Mutations in a minibinder designed against 4-oxalocrotonate tautomerase

The target is 4-oxalocrotonate tautomerase from Lactobacillaceae.

Target sequence: MPLMRIDMLKGRSQAEIKQVLDISYHVMLKAFGAPDGDRYQVVTQHEPYEMPVLDTGLGIKRTDKVIIFNLVTRPRTTE

Starting binder sequence: DPDDDDPLRLTIAFDPANPDARPEVSIRGRGDRPAARRFVIALVRGLYTANEKDSEEAIRQAERQLEEMEQ

The predicted pose of the binder on its target:
């Protein structure tokens, strides 16, 4: 069961956050061939000083909709 | 047997509201890398679509980064 940590800046509505959670969950199920219900997600919303990721360093800036996904899976040894 | 302490770790940072800010992708560890690649592509596409943005260029950039990591 993959663990998905999602880090975003404050500002999204609850409905928007639910959409992010639902999209990423269903994408994960299909990509990994996991059974329905194999869901393990945590969302954290940050103040800008806690998550300073808007400047790419290439002259292009991200908006406050920037989001980071961290997915960690356990190796499957056998079945 | 061997090293089960090296789980697959995937990090994606991107801005679904700004297609000009390229995604940044990192993969480390052991595991199903083809599935991780499918996840990245589908996630970028899904979130850009939800934000009514075209995802083709962002997907190409993510695929390029994934290919470079396999070298």
């Amino acid at each position: 069961m993959p663990l998905m940590r999602i880090d975003m800046l404050k500002g999204r509505s609850q409905a928007e956050i639910k959409q992010v959670l639902d999209i990423s969950y269903h994408v994960m199920l299909k990509a990994f061939g996991a059974p329905d219900g194999d869901r393990y997600q945590v969302v954290t919303q940050h103040e800008p000083y806690e998550m300073p990721v808007l400047d790419t360093g290439l002259g292009i800036k991200r908006t406050d909709k920037v989001i980071i996904f961290n997915l960690v899976t356990r190796p499957r040894t056998t079945e | 047997d061997p090293d089960d302490d090296d789980p697959l770790r995937l990090t994606i940072a991107f801005d679904p509201a700004n297609p000009d800010a390229r995604p940044e992708v990192s993969i480390r560890g052991r595991g199903d890398r083809p599935a991780a690649r499918r996840f990245v592509i589908a996630l970028v596409r899904g979130l850009y679509t939800a934000n009514e943005k075209d995802s083709e260029e962002a997907i190409r950039q993510a695929e390029r980064q994934l290919e470079e990591m396999e070298q």

Every structure and binding outcome described here is computed, and none is measured.

The first design carries A17G, in a binder loop where Ala17 rests against target Lys65. The mutation is predicted to make the binder bind better. Gly17 only grazes target Thr63 and Lys65, and the salt bridge from binder Glu24 to target Arg62 disappears, but binder Ile12, Ala13 and Pro16 gain contacts with target Phe69, Ile68 and Lys65, respectively. Glycine's flexibility may let the loop and adjoining strand settle closer. A17G is carried forward, and this becomes the best design so far.

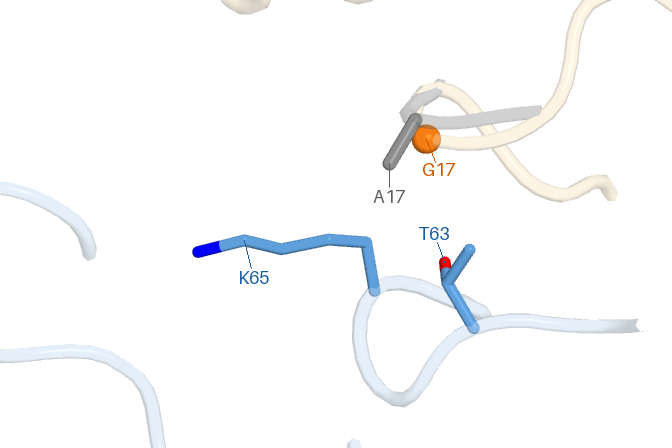
A17G beside target Thr63 and Lys65, with the old side chain in gray, the new residue in orange and target residues in blue. Only one of the repeated predictions is pictured each time, with dashes for its possible hydrogen bonds; a bond that most other predictions lack is treated as absent in the text.

R38V/N51G alters the binder's first helix, where Arg38 lies against target Ala31 and hydrogen-bonds to its backbone, and Asn51 brushes target Lys65. Together the mutations give a compromised predicted affinity and are dropped. Val38 keeps the Ala31 contact without the hydrogen bond, Gly51 leaves the interface, and binder Pro16 loses Lys65. Both residues are weaker helix formers than those they replace, so either could be responsible.

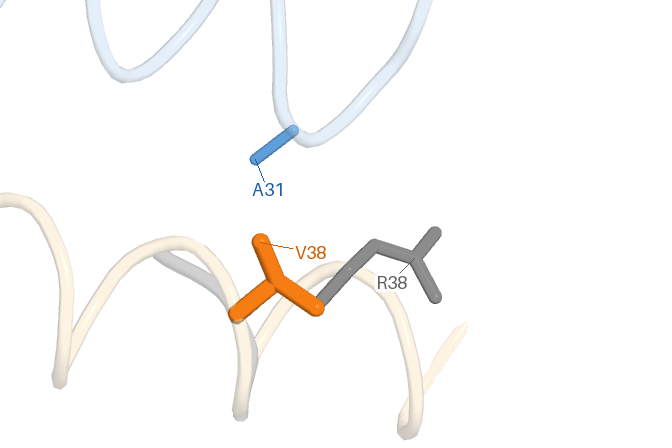
R38V beside target Ala31.

R38I replaces the same arginine, with its contact and hydrogen bond to target Ala31, on its own. The modelled complex is about as tight as that of the best design so far, which stays unchanged. Ile38 still touches Ala31 but cannot form the hydrogen bond, suggesting that this bond is dispensable.

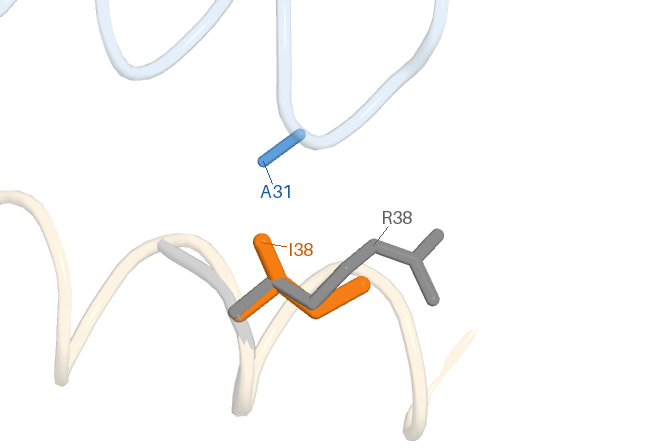
R38I beside target Ala31.

R9V/R38Y changes Arg9, which leans on target Val72 from the binder's first strand, together with Arg38 opposite target Ala31. The pair is predicted to make little difference to binding and is not kept. Val9 preserves the Val72 contact and Tyr38 reaches target Lys30 as well as Ala31, while binder Thr11 loses its packing against target Asn70. Neither positive charge appears necessary.

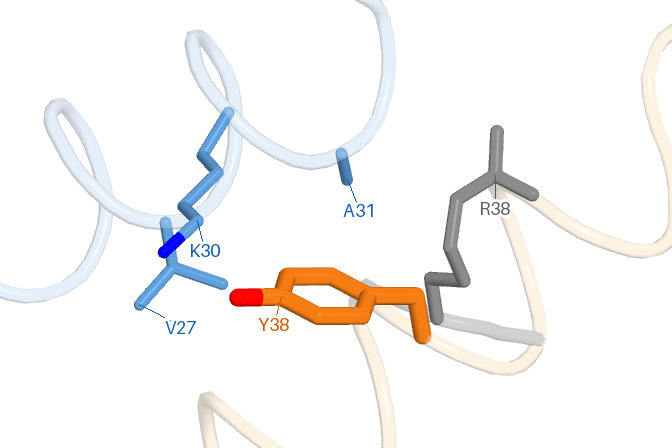
R38Y with target Val27, Lys30 and Ala31.

In F14Y/G17R, binder Phe14 starts out covering target Ile67 and Phe69, with a backbone hydrogen bond to Ile67, while Gly17 skims target Thr63 and Lys65. The predicted affinity is severely compromised, and the design is discarded. Tyr14 retains the backbone bond but loses the hydrophobic packing, and binder Pro16 and Leu47 also part from Ile67. Arg17 meets Thr63 and Lys65, bringing like charges together. A hydroxyl in a nonpolar patch and repulsion from the lysine are both plausible causes, and this design cannot separate them.

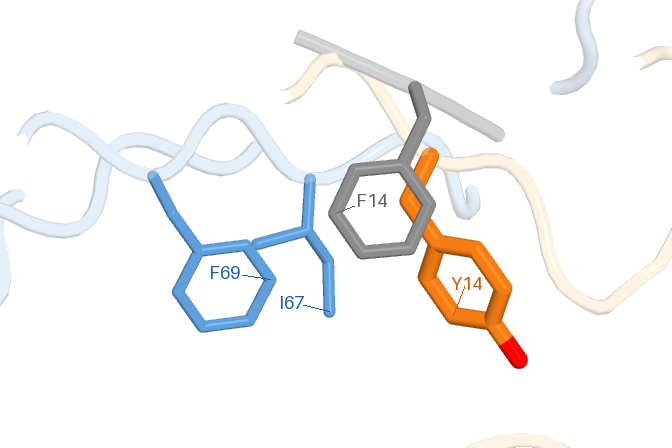
F14Y with target Ile67 and Phe69.

G46D adds a charge to the binder helix, where Gly46 lightly touches target Ile23. The variant is expected to bind about as tightly as the best design so far and is not adopted. Asp46 only grazes target Ile23 and Val27, perhaps leaving its carboxylate in solvent. Binder Pro16 loses target Lys65 and binder Leu47 loses target Ile67 at no evident cost.

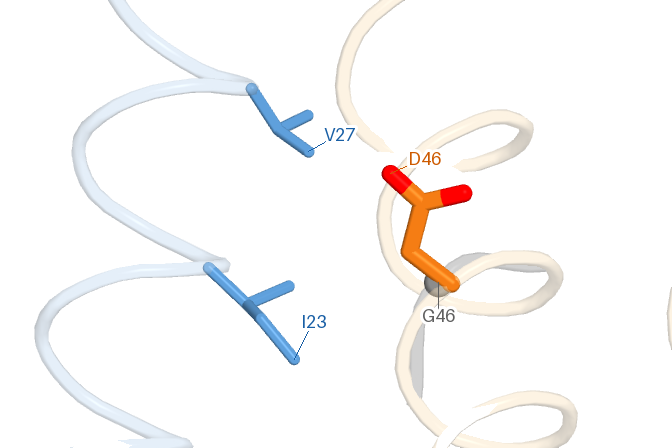
G46D with target Ile23 and Val27.

D3W/R38Q replaces binder Asp3, which brushes target Pro75, and Arg38, the partner of target Ala31. Predicted binding is essentially unchanged, and neither mutation is retained. Trp3 finds no lasting partner, so its large hydrophobic surface goes unused. Gln38 touches Ala31 without the hydrogen bond, again suggesting that simple contact suffices there.

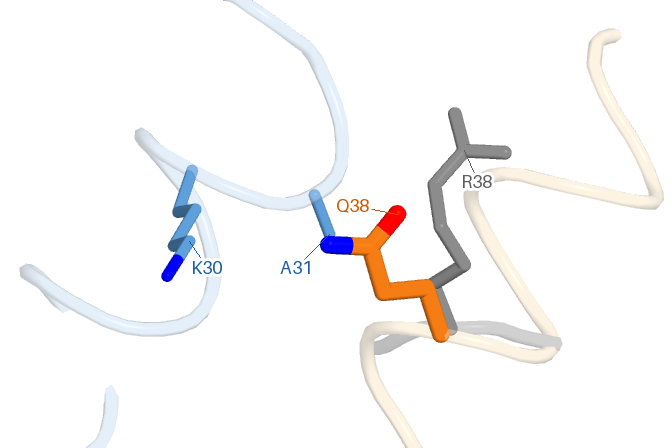
R38Q with target Lys30 and Ala31.

L43A/N51A shortens two residues of the binder helix: Leu43, which sits against target Ser24 and Phe69, and Asn51, at the edge of target Lys65. The computed affinity falls, so the design is set aside. Ala43 merely skims target Val27, Ala51 makes no stable contact, and binder Ala13 and Pro16 lose target Ile68 and Lys65. The missing leucine bulk could explain the result, but Asn51 has now been replaced in two weakened designs.

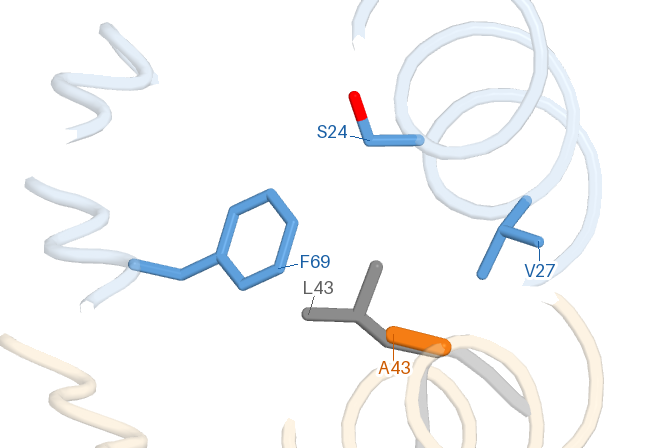
L43A with target Ser24, Val27 and Phe69.

L8F/P16G changes binder Leu8, whose backbone hydrogen-bonds to target Thr73, and Pro16, which rests on target Lys65 and Ile67. The modelled complex is far weaker than that of the best design so far, and the pair is rejected. Phe8 keeps the backbone bond, but Gly16 hardly reaches Lys65 and leaves Ile67. Binder Pro7, Thr11 and Phe39 also lose packing against target Val72, Asn70 and Leu71, respectively. Consecutive glycines may leave the loop too flexible, or the new ring may disturb the strand.

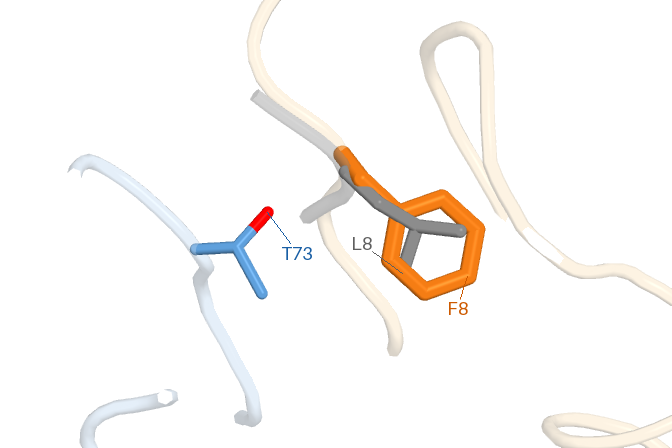
L8F beside target Thr73.

L8S/L47V again replaces binder Leu8, bonded through its backbone to target Thr73, along with Leu47, which nestles among target Val20, Ile23, Ile67 and Phe69. These mutations are predicted to leave binding much as it was and are not carried forward. Ser8 maintains the backbone bond, which needs no particular side chain. Val47 only brushes Ile23 and Phe69, while binder Ala50 gains target Gln19. The contacts do not readily explain why so much lost packing is tolerated.

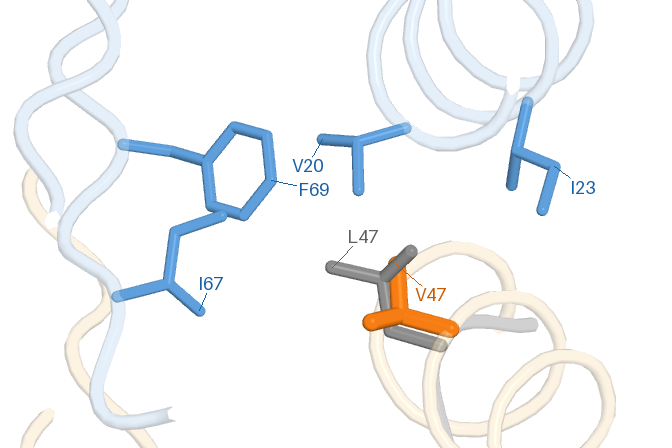
L47V with target Val20, Ile23, Ile67 and Phe69.

R38K exchanges the binder arginine that touches and hydrogen-bonds to target Ala31 for another positive residue. The predicted affinity is conserved, and arginine stays. Lys38 keeps only the packing contact. Since isoleucine does as well, charge seems to matter little here.

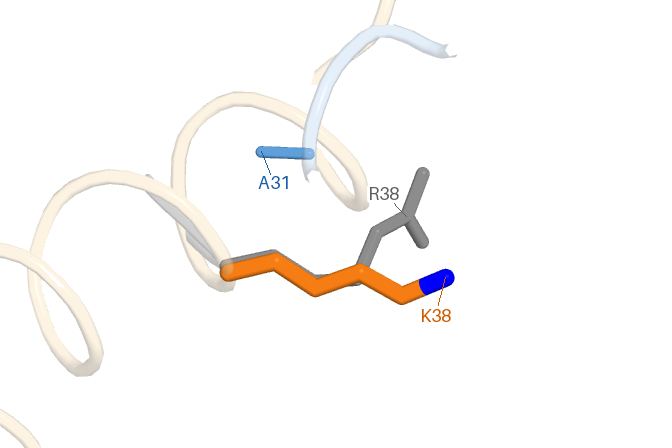
R38K beside target Ala31.

L10I/F14L alters two residues of the binder strand that form backbone hydrogen bonds with the target. Leu10 bonds to and lies against target Leu71, while Phe14 bonds to target Ile67 and covers it and Phe69. The variant is expected to bind about as tightly as the best design so far, which it does not replace. Both backbone bonds survive. Leu14 loses the ring's packing and binder Ala13 and Pro16 lose contacts too, but Ile10 and binder Leu8 now reach target Phe32, possibly in compensation.

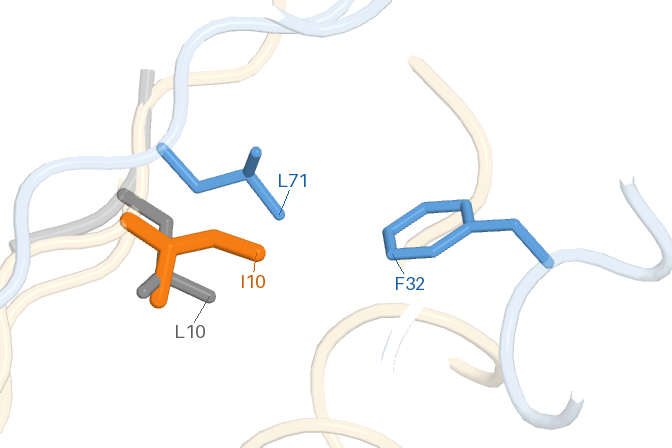
L10I with target Phe32 and Leu71.

F14M/L43A changes two binder residues that share target Phe69, with Phe14 also touching target Ile67 and Leu43 touching target Ser24. The pair makes no appreciable difference to predicted binding and is not kept. Met14 preserves the backbone bond to Ile67 and the Phe69 contact, while Ala43 again only skims target Val27. L43A is thus tolerated in this setting, which points toward N51A in the weakening of L43A/N51A, unless the flexible methionine compensates here.

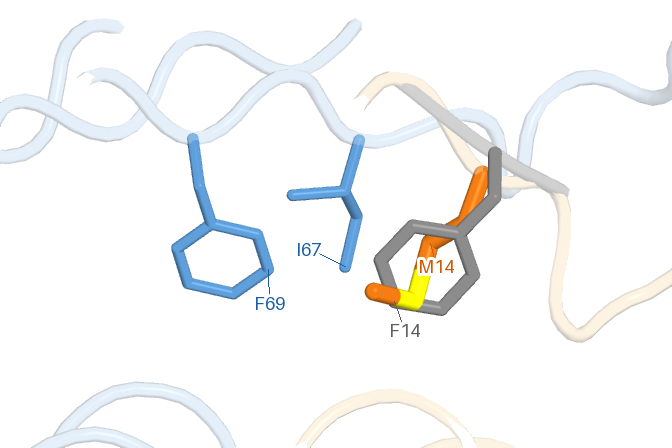
F14M with target Ile67 and Phe69.

I12V/A35G trims binder Ile12, which touches target Phe69 and pairs with its backbone, and Ala35, which meets target Phe32 from the helix. The computed affinity holds steady, and the best design so far stands. Val12 keeps just the backbone bond, and Gly35 grazes target Ala31 and Phe32. Binder Asp32 comes to rest against Phe32, which may offset these small losses.

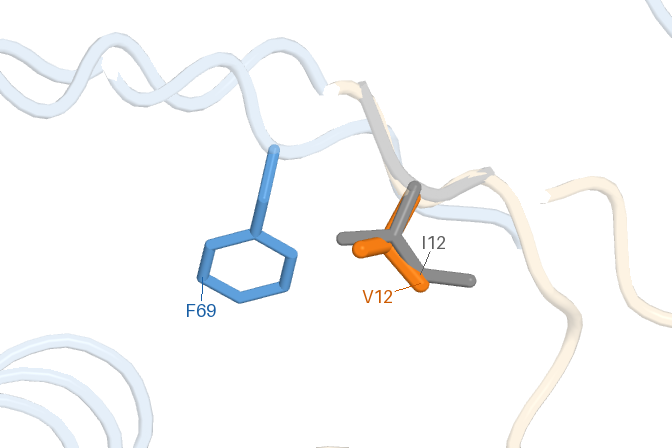
I12V beside target Phe69.

L10F/P16V replaces binder Leu10, which touches and pairs with target Leu71, and Pro16, the neighbour of target Lys65 and Ile67. The modelled complex is less tight than that of the best design so far, and the mutations are dropped. Phe10 keeps Leu71 and reaches target Phe32, while binder Phe39 loses Phe32, as though the rings compete. Val16 gains a backbone hydrogen bond to Lys65 but gives up the proline's packing. Both designs lacking Pro16 fare worse, suggesting that its rigid ring helps, although neither isolates it.

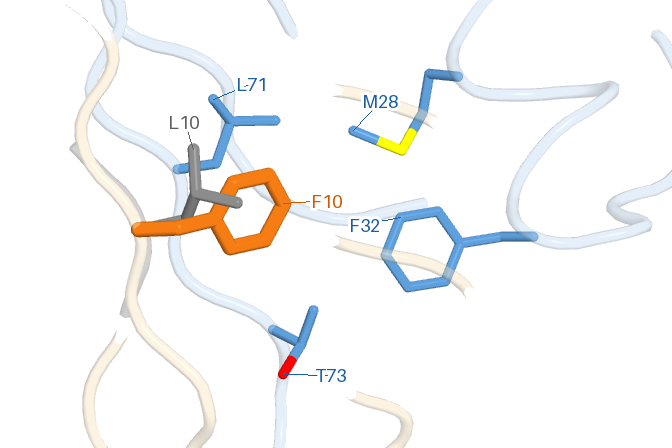
L10F with target Met28, Phe32, Leu71 and Thr73.

D1Q/A21M changes binder Asp1 and Ala21, loop residues that lightly touch target Thr78 and Ile60, respectively. Predicted binding is about the same, and neither mutation is adopted. Gln1 has no consistent partner, while Met21 lies against target Arg62, a contact perhaps too peripheral to help.

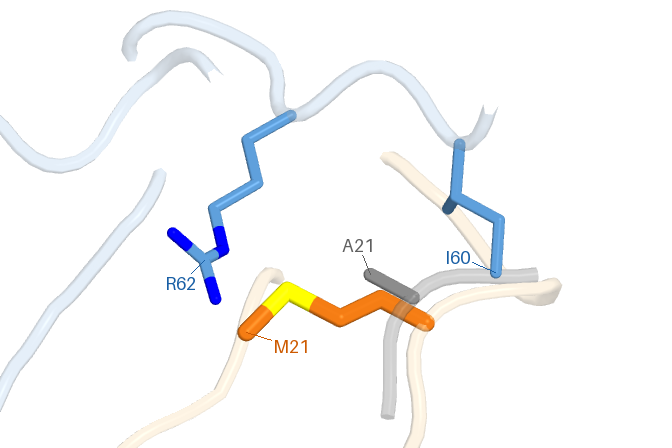
A21M with target Ile60 and Arg62.

G31S adds a side chain at binder Gly31, a loop residue with no regular target contact. The predicted affinity is maintained, and glycine stays. Ser31 brushes target Thr73, binder Leu8 and Asp32 gain target Phe32, and binder Pro7 loses target Val72. These shifts appear to balance.

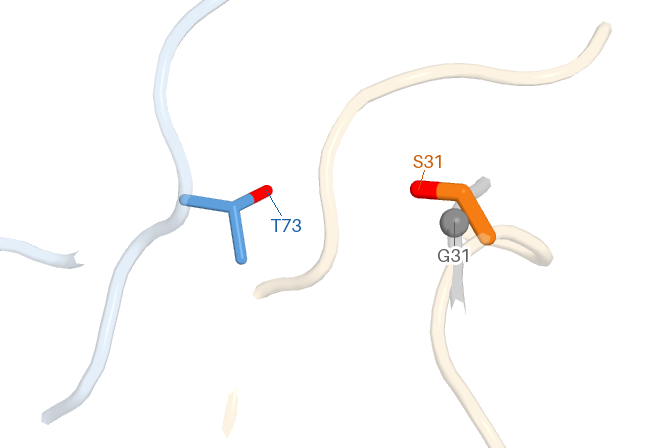
G31S beside target Thr73.

D3I makes binder Asp3, at the fringe of target Pro75, hydrophobic. The variant is expected to bind about as tightly as the best design so far and is not retained. Like tryptophan before it, Ile3 finds no stable contact, suggesting that the amino-terminal tail contributes little.

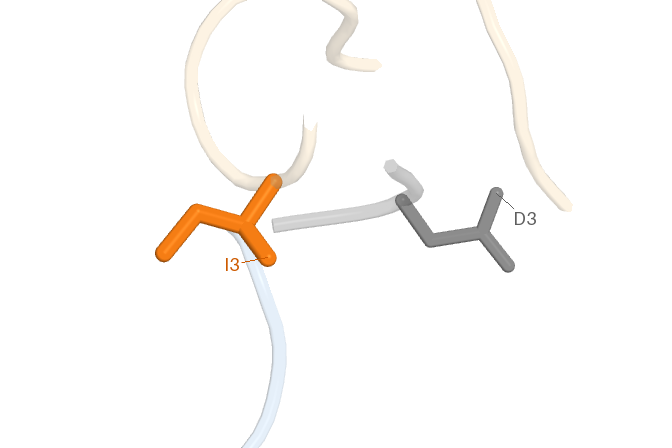
D3I, with the old binder laid onto the new pose and no target residue close enough to draw.

P7I/D32G alters two binder loops, where Pro7 rests on target Val72 and Asp32 grazes target Phe32. The pair is predicted to improve binding, and both mutations are kept. Ile7 only skims target Val72, Thr73 and Arg74, and Gly32 brushes target Phe32 and Pro75, while binder Leu8 gains packing against Phe32. Removing a rigid proline or a charge near this nonpolar surface may let the strand fit better. However, the Leu8 contact also appears in designs with no predicted gain, so it is not a full explanation, and neither mutation can be credited alone.

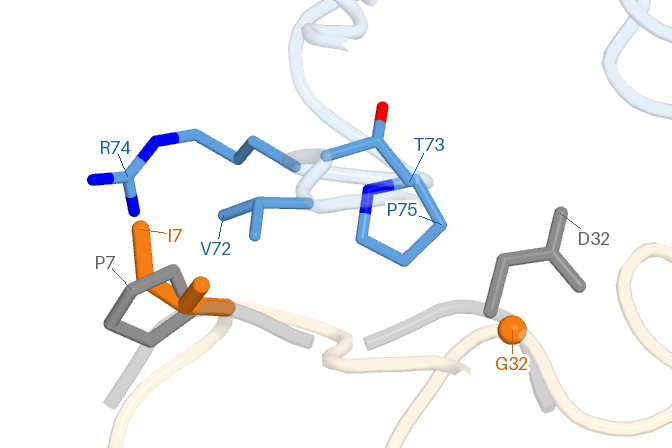
P7I/D32G with target Val72, Thr73, Arg74 and Pro75.

The best design overall therefore combines P7I/A17G/D32G. It has a confidently modelled interface and is predicted to bind far better than the starting binder.

Final binder sequence: DPDDDDILRLTIAFDPGNPDARPEVSIRGRGGRPAARRFVIALVRGLYTANEKDSEEAIRQAERQLEEMEQ

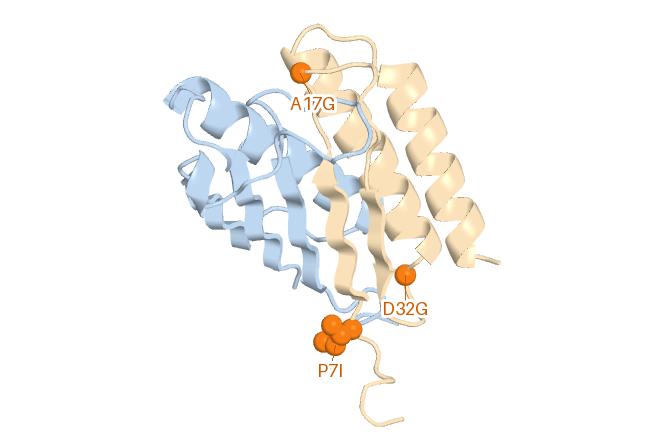
The final complex, with the target in pale blue, the binder in pale orange and side chains that differ from the start as orange spheres.

Against this target, the predictions favor a binder strand whose residues 8, 10, 12 and 14 pair through the backbone with target Thr73, Leu71, Phe69 and Ile67, with moderately sized nonpolar side chains at 10, 12 and 14. Binder Thr11 hydrogen-bonds to target Asn70, and Asp15 and Asn18 to target Thr63 and the backbone of Lys61. From the helix, binder Phe39 sits among target Met4, Val27, Met28, Phe32 and Leu71, while Leu43 and Leu47 extend the hydrophobic cover over Phe69. The leucines can be shortened in some combinations, whereas the need for Phe39, Thr11, Asp15 and Asn18 is untested. Binder position 38 accepts varied side chains, and hydrophobic additions to the tail bring no predicted benefit.

The predictions also favor glycine at binder position 17, isoleucine at 7 together with glycine at 32, and, less certainly, keeping Pro16 and Asn51. They caution against phenylalanine at 8 or 10, tyrosine at 14 and a positive charge beside target Lys65, although each was tested only alongside another mutation. The predicted gains come from loop changes that seem to let the existing strand fit the target more closely.